Researcher: The target is an AlpA family transcriptional regulator from Actinomycetes. Its site spans strands, loops and helical residues, which our 64-residue minibinder meets with two helices.

Target sequence: MARPPLYLVGHHEIGILLGDLSRQRTYQITIRPDFPAPVAELSQGKVWLGDQVEAWIAANRAGPPPRGRVTPGSPPAADRPGSPDD

Starting binder: GPPELREELEKEIRPAARSIRRRMAEEILEENGLEGNPDARARMQRITEADTEKLVKKLLRILA

Modeller: All structures and outcomes here are computed, with effects judged by comparing predicted interfaces rather than by measurement. Each variant is built on the incumbent, the best design so far, and compared with it.

Researcher: What does the binder replacement L59Y do, in helix 2?

Modeller: It is predicted to weaken binding greatly. L59 rests against target L8, whereas the tyrosine variant has no reliable placement. The larger, polar ring may not fit this hydrophobic spot.

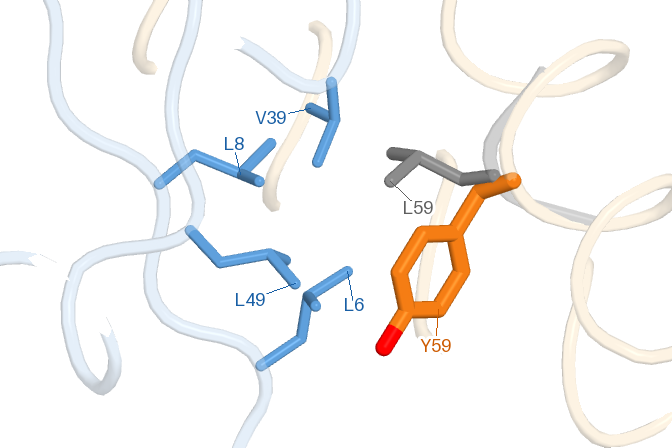
L59Y overlaid on the earlier pose near target L6, L8, V39 and L49, with the old side chain gray, the new orange and target residues blue. Only one of the repeated predictions is pictured each time, with dashes for its possible hydrogen bonds; the text follows the consensus of the predictions, so the two can differ.

Researcher: And E12M, I20V and R23N, in helix 1?

Modeller: They underperform in silico. In the incumbent, E12 pairs with target R3 and hydrogen-bonds to the target's L6 backbone, I20 touches target L8 and V9, and binder R23 pairs with target E13. Losing those charges could matter, but the new pose is uncertain.

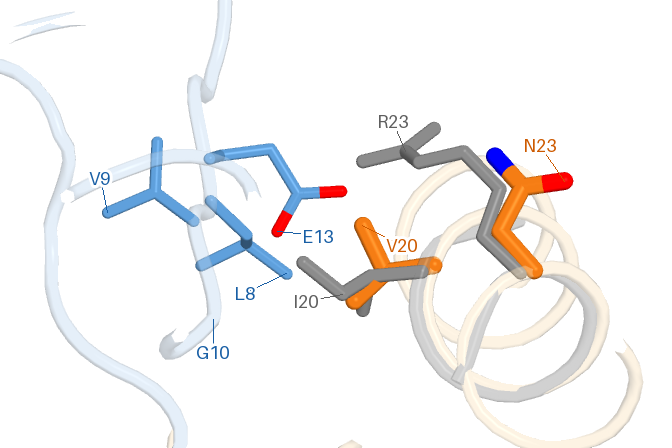
I20V and R23N overlaid on the earlier pose near target L8, V9, G10 and E13.

Researcher: What about G1S, S19R and K58I?

Modeller: These are expected to enhance affinity, and all carry forward. Positions 1 and 19 make no steady contact before or after. In helix 2, I58 meets target A40 as lysine did. Isoleucine may suit that small nonpolar neighbour better, though its contribution isn't isolated.

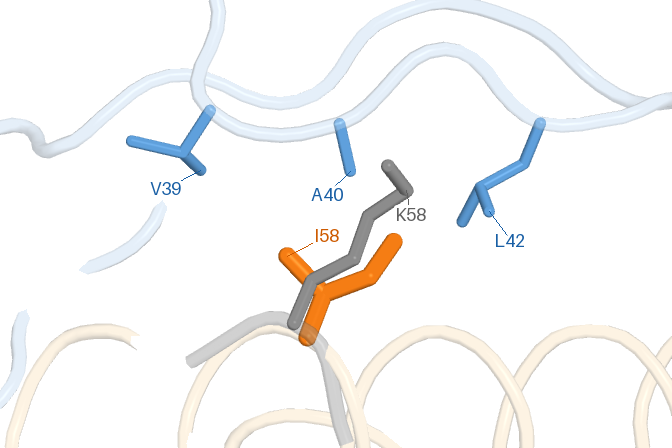
K58I beside target V39, A40 and L42.

Researcher: Then K54E, in helix 2?

Modeller: It far outperforms the incumbent in silico and is kept. Glutamate lies against target L42 just as lysine did, and binder L59 gains contact with target V39. No new salt bridge appears, so the contacts leave the size of the gain unexplained.

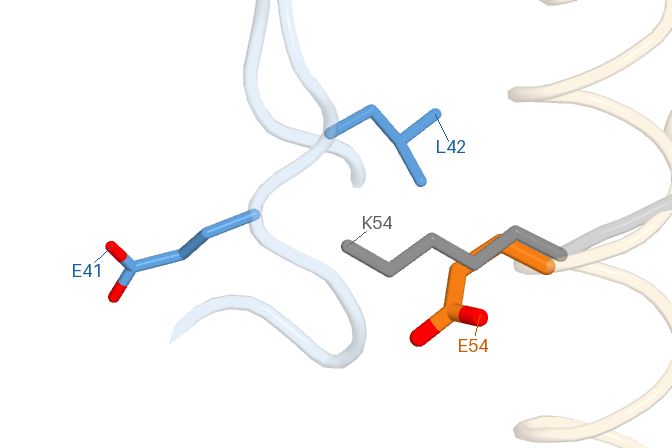
K54E beside target E41 and L42.

Researcher: How do I20P, E27D and L55K fare?

Modeller: Predicted binding weakens sharply, and the pose becomes unreliable. Proline probably disrupts helix 1, aspartate shortens the side chain reaching target H12 and R23, and lysine puts a charge where L55 meets target L42 and V47.

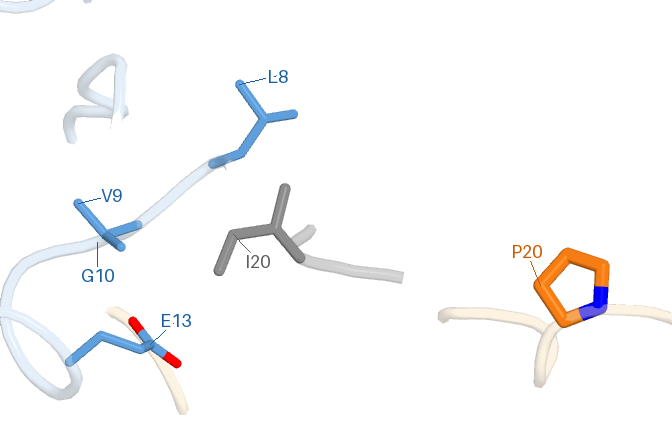
I20P overlaid on the earlier pose near target L8, V9, G10 and E13.

Researcher: And L9M, R23E and D51E?

Modeller: Expect a large reduction in affinity. Position 9 still only grazes target R3, and E51 preserves the hydrogen bonds to target S43. Binder position 23, however, trades its salt bridge with target E13 for like charges close together, making repulsion the likeliest cause.

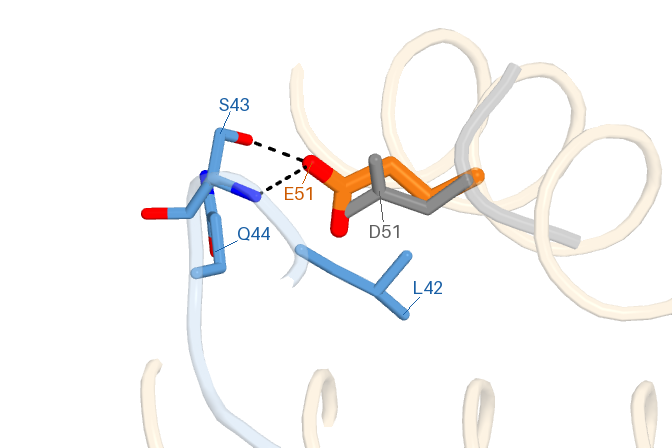
D51E beside target L42, S43 and Q44.

Researcher: What happens with E27S, L55V and L59Y?

Modeller: The variant underperforms badly in silico, with no dependable pose. Serine cannot keep E27's salt bridge to target R23, and valine has less reach toward target L42 and V47. L59Y was already costly alone and might suffice.

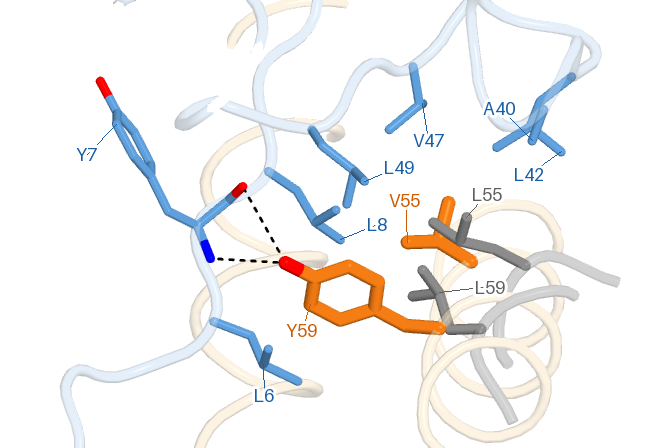
L59Y and L55V near target L8, L42, V47 and L49.

Researcher: What of R19K, R23K and D51N?

Modeller: They are predicted to weaken binding substantially. K19 remains out of contact. K23 keeps the bridge to target E13 but loses target H12, while N51 still hydrogen-bonds to target S43 and adds the Q44 backbone. Binder L55 loses target L42. With gains and losses mixed, the cause is unclear.

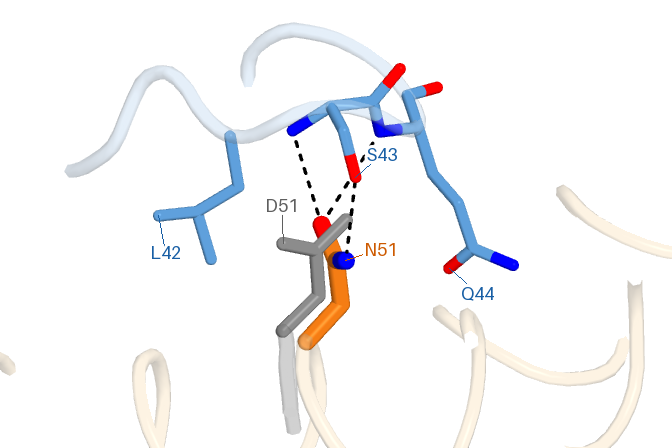
D51N beside target L42, S43 and Q44.

Researcher: And L63F, near the end of helix 2?

Modeller: Expected affinity falls steeply. Leucine only brushes target R3 and L6, whereas phenylalanine settles against target L6 and L49. Binder L59 loses target V39, but the contacts don't clearly explain the drop.

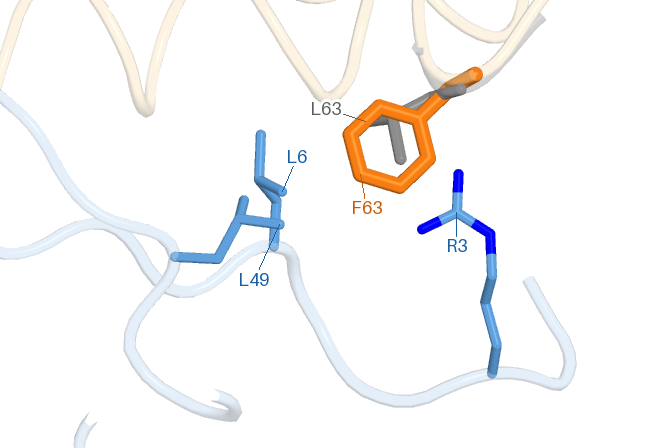
L63F beside target R3, L6 and L49.

Researcher: How about I20T, I47Y and L55Y?

Modeller: In silico they underperform by a wide margin, and the placement is doubtful. Threonine brings polarity to target L8 and V9. The tyrosines may crowd target Q44, which binder I47 touches, and the target L42 and V47 surface under L55.

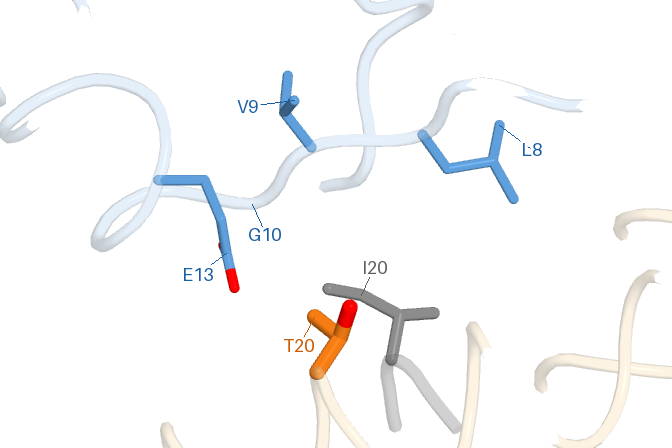
I20T near target L8, V9, G10 and E13.

Researcher: What do I13M, E27D and E31R do?

Modeller: They are expected to reduce affinity markedly. M13 retains target L6, and D27 keeps its bridge to target R23 but loses target H12. At the end of helix 1, R31 puts positive charge beside target R23, probably turning E31's attraction into repulsion.

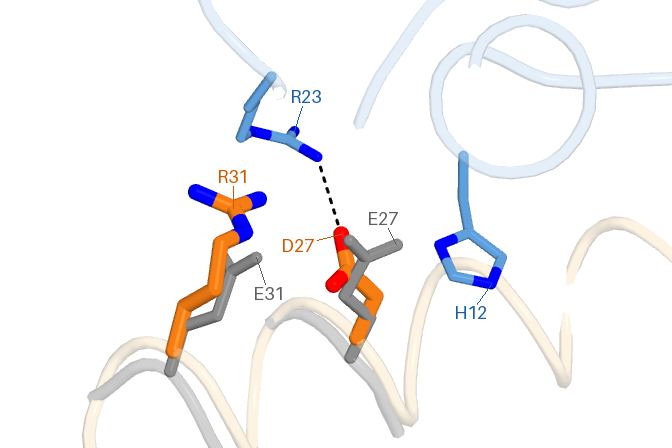
E27D and E31R beside target H12 and R23.

Researcher: And E31A, L59E and L63Q?

Modeller: Binding is predicted to be much weaker, with no trustworthy pose. Alanine removes a salt bridge to target R23, glutamate brings charge to nonpolar target L8 and V39, and glutamine adds polarity near target L6. Any could contribute.

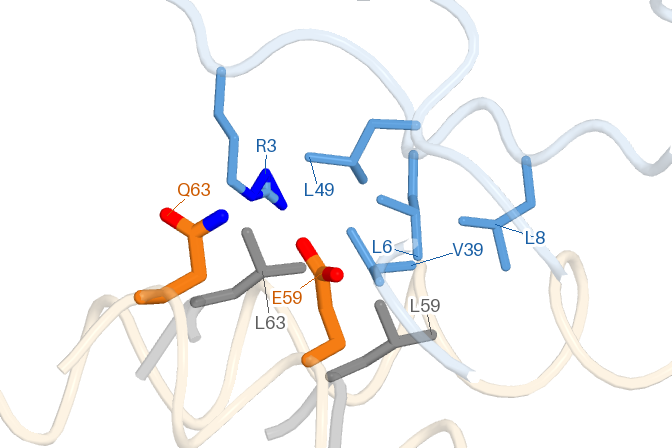
L59E and L63Q near target L6, L8, V39 and L49.

Researcher: What about R23N, I28L and D51Y?

Modeller: This variant underperforms heavily in silico and cannot be placed reliably. Asparagine lacks the charge to pair with target E13, leucine reshapes the side chain facing target Q44, and tyrosine is probably too bulky to reproduce D51's hydrogen bonds to target S43.

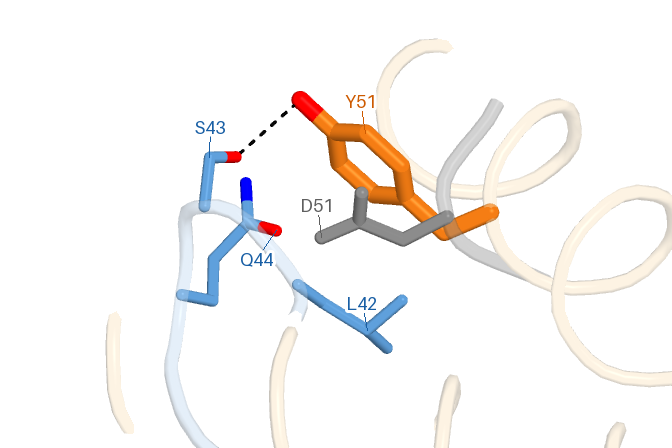
D51Y near target L42, S43 and Q44.

Researcher: And A17L, R23Q and E27A?

Modeller: A large loss of affinity is expected. L17 skims target L8 as alanine did. Q23 gives up the bridge to target E13, and A27 the bridge to target R23, though it still touches target H12. Binder L55 and L59 also lose target V47 and L8, so both charge pairing and packing may suffer.

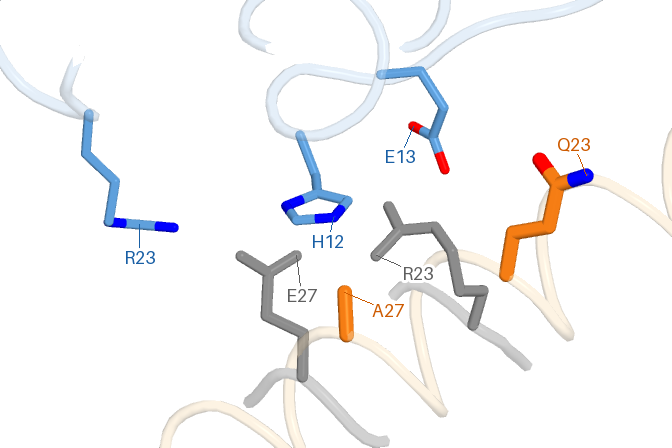
R23Q and E27A beside target H12, E13 and R23.

Researcher: What does I20L do alone?

Modeller: It is predicted to weaken binding considerably. Leucine keeps target L8 and V9, leaves E13 and reaches V47 and P72. Meanwhile binder M24 loses target V47, and L59 loses target V39. These exchanges don't clearly account for the result.

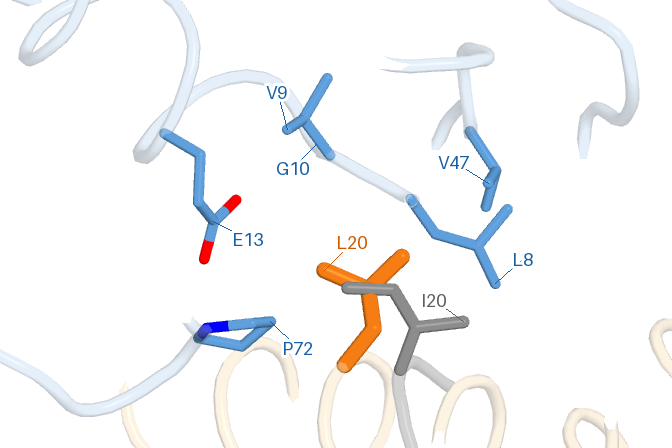
I20L among target L8, V9, E13, V47 and P72.

Researcher: And E12P, E31N and D51N?

Modeller: They underperform severely in silico. Proline loses E12's hydrogen bond to the target's L6 backbone and may distort helix 1, while N31 no longer engages target R23. N51 keeps its bonds to target S43, making the other replacements likelier causes.

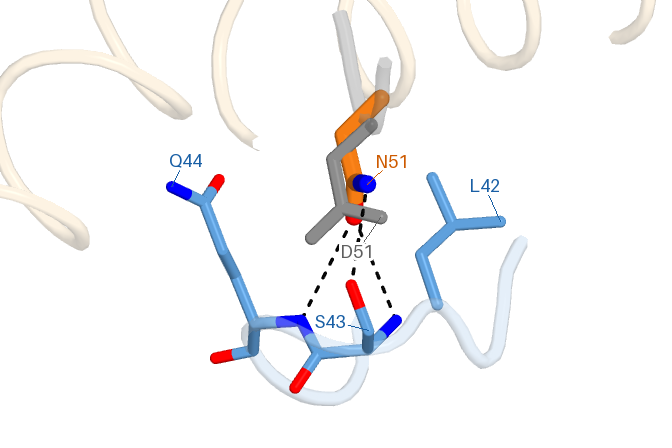
D51N beside target L42, S43 and Q44.

Researcher: What about I20L, L60M and L63F?

Modeller: Together they are predicted to strengthen binding, and become the incumbent. L20 again reaches target V47 and P72, F63 meets target L6 and L49, and position 60 stays out of steady contact. I20L and L63F each fared far worse alone, so their effects appear to depend on each other or on M60. The contacts don't reveal how.

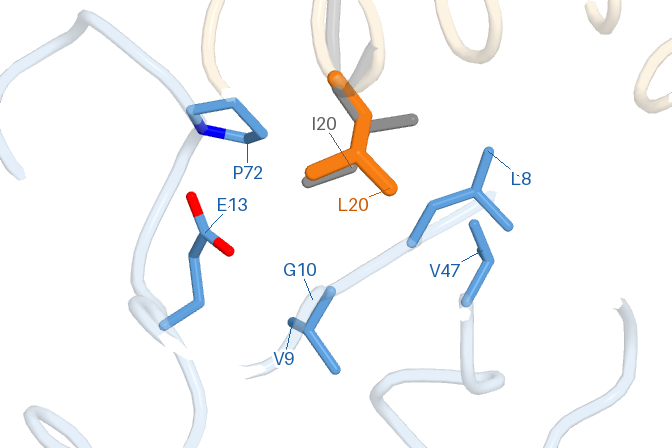
I20L among target L8, V9, V47 and P72, with the old binder overlaid on the new pose.

Researcher: And A16K, R19L and I62T?

Modeller: They are expected to reduce affinity greatly. K16 adds a hydrogen bond to the target's L6 backbone, but L19 loses the contact R19 now makes with target P72, and T62 only grazes target V39, where isoleucine sat snugly. Those losses may outweigh the new bond.

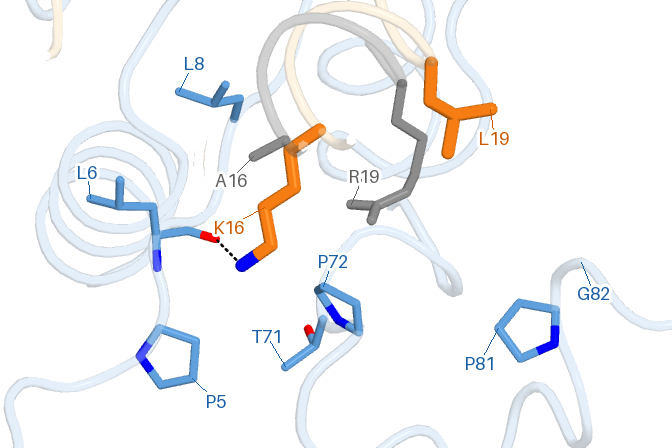
A16K and R19L near target L6, L8, T71 and P72.

Researcher: Which design is best overall?

Modeller: The one carrying G1S, S19R, I20L, K54E, K58I, L60M and L63F. It far outperforms the start in silico, with a confidently predicted interface.

Final binder: SPPELREELEKEIRPAARRLRRRMAEEILEENGLEGNPDARARMQRITEADTEELVKILMRIFA

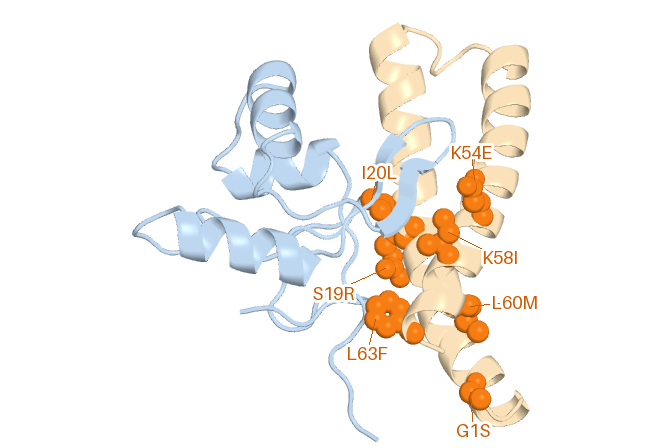
The final complex, with the target pale blue, the binder pale orange and side chains differing from the start as orange spheres.

Researcher: So what does this target want from a binder?

Modeller: The predictions favor nonpolar side chains along the target's hydrophobic surface: binder I13 and A16 at L6, L20 and L59 at L8, L55 at L42 and V47, I58 at A40, and I62 at V39. L20 and F63 are favored only as a set with M60.

Around that surface, they favor binder R23 opposite target E13, acidic E27 and E31 near target R23, E12 at target R3 and L6, and D51 hydrogen-bonding to target S43. Glutamate at binder position 54 is the clearest single gain.

They disfavor tyrosine at binder position 59 and, on evidence from combined replacements, helical prolines, polar residues in the hydrophobic contacts, and like charges facing target E13 or R23. Extra contacts alone do not ensure better predicted binding.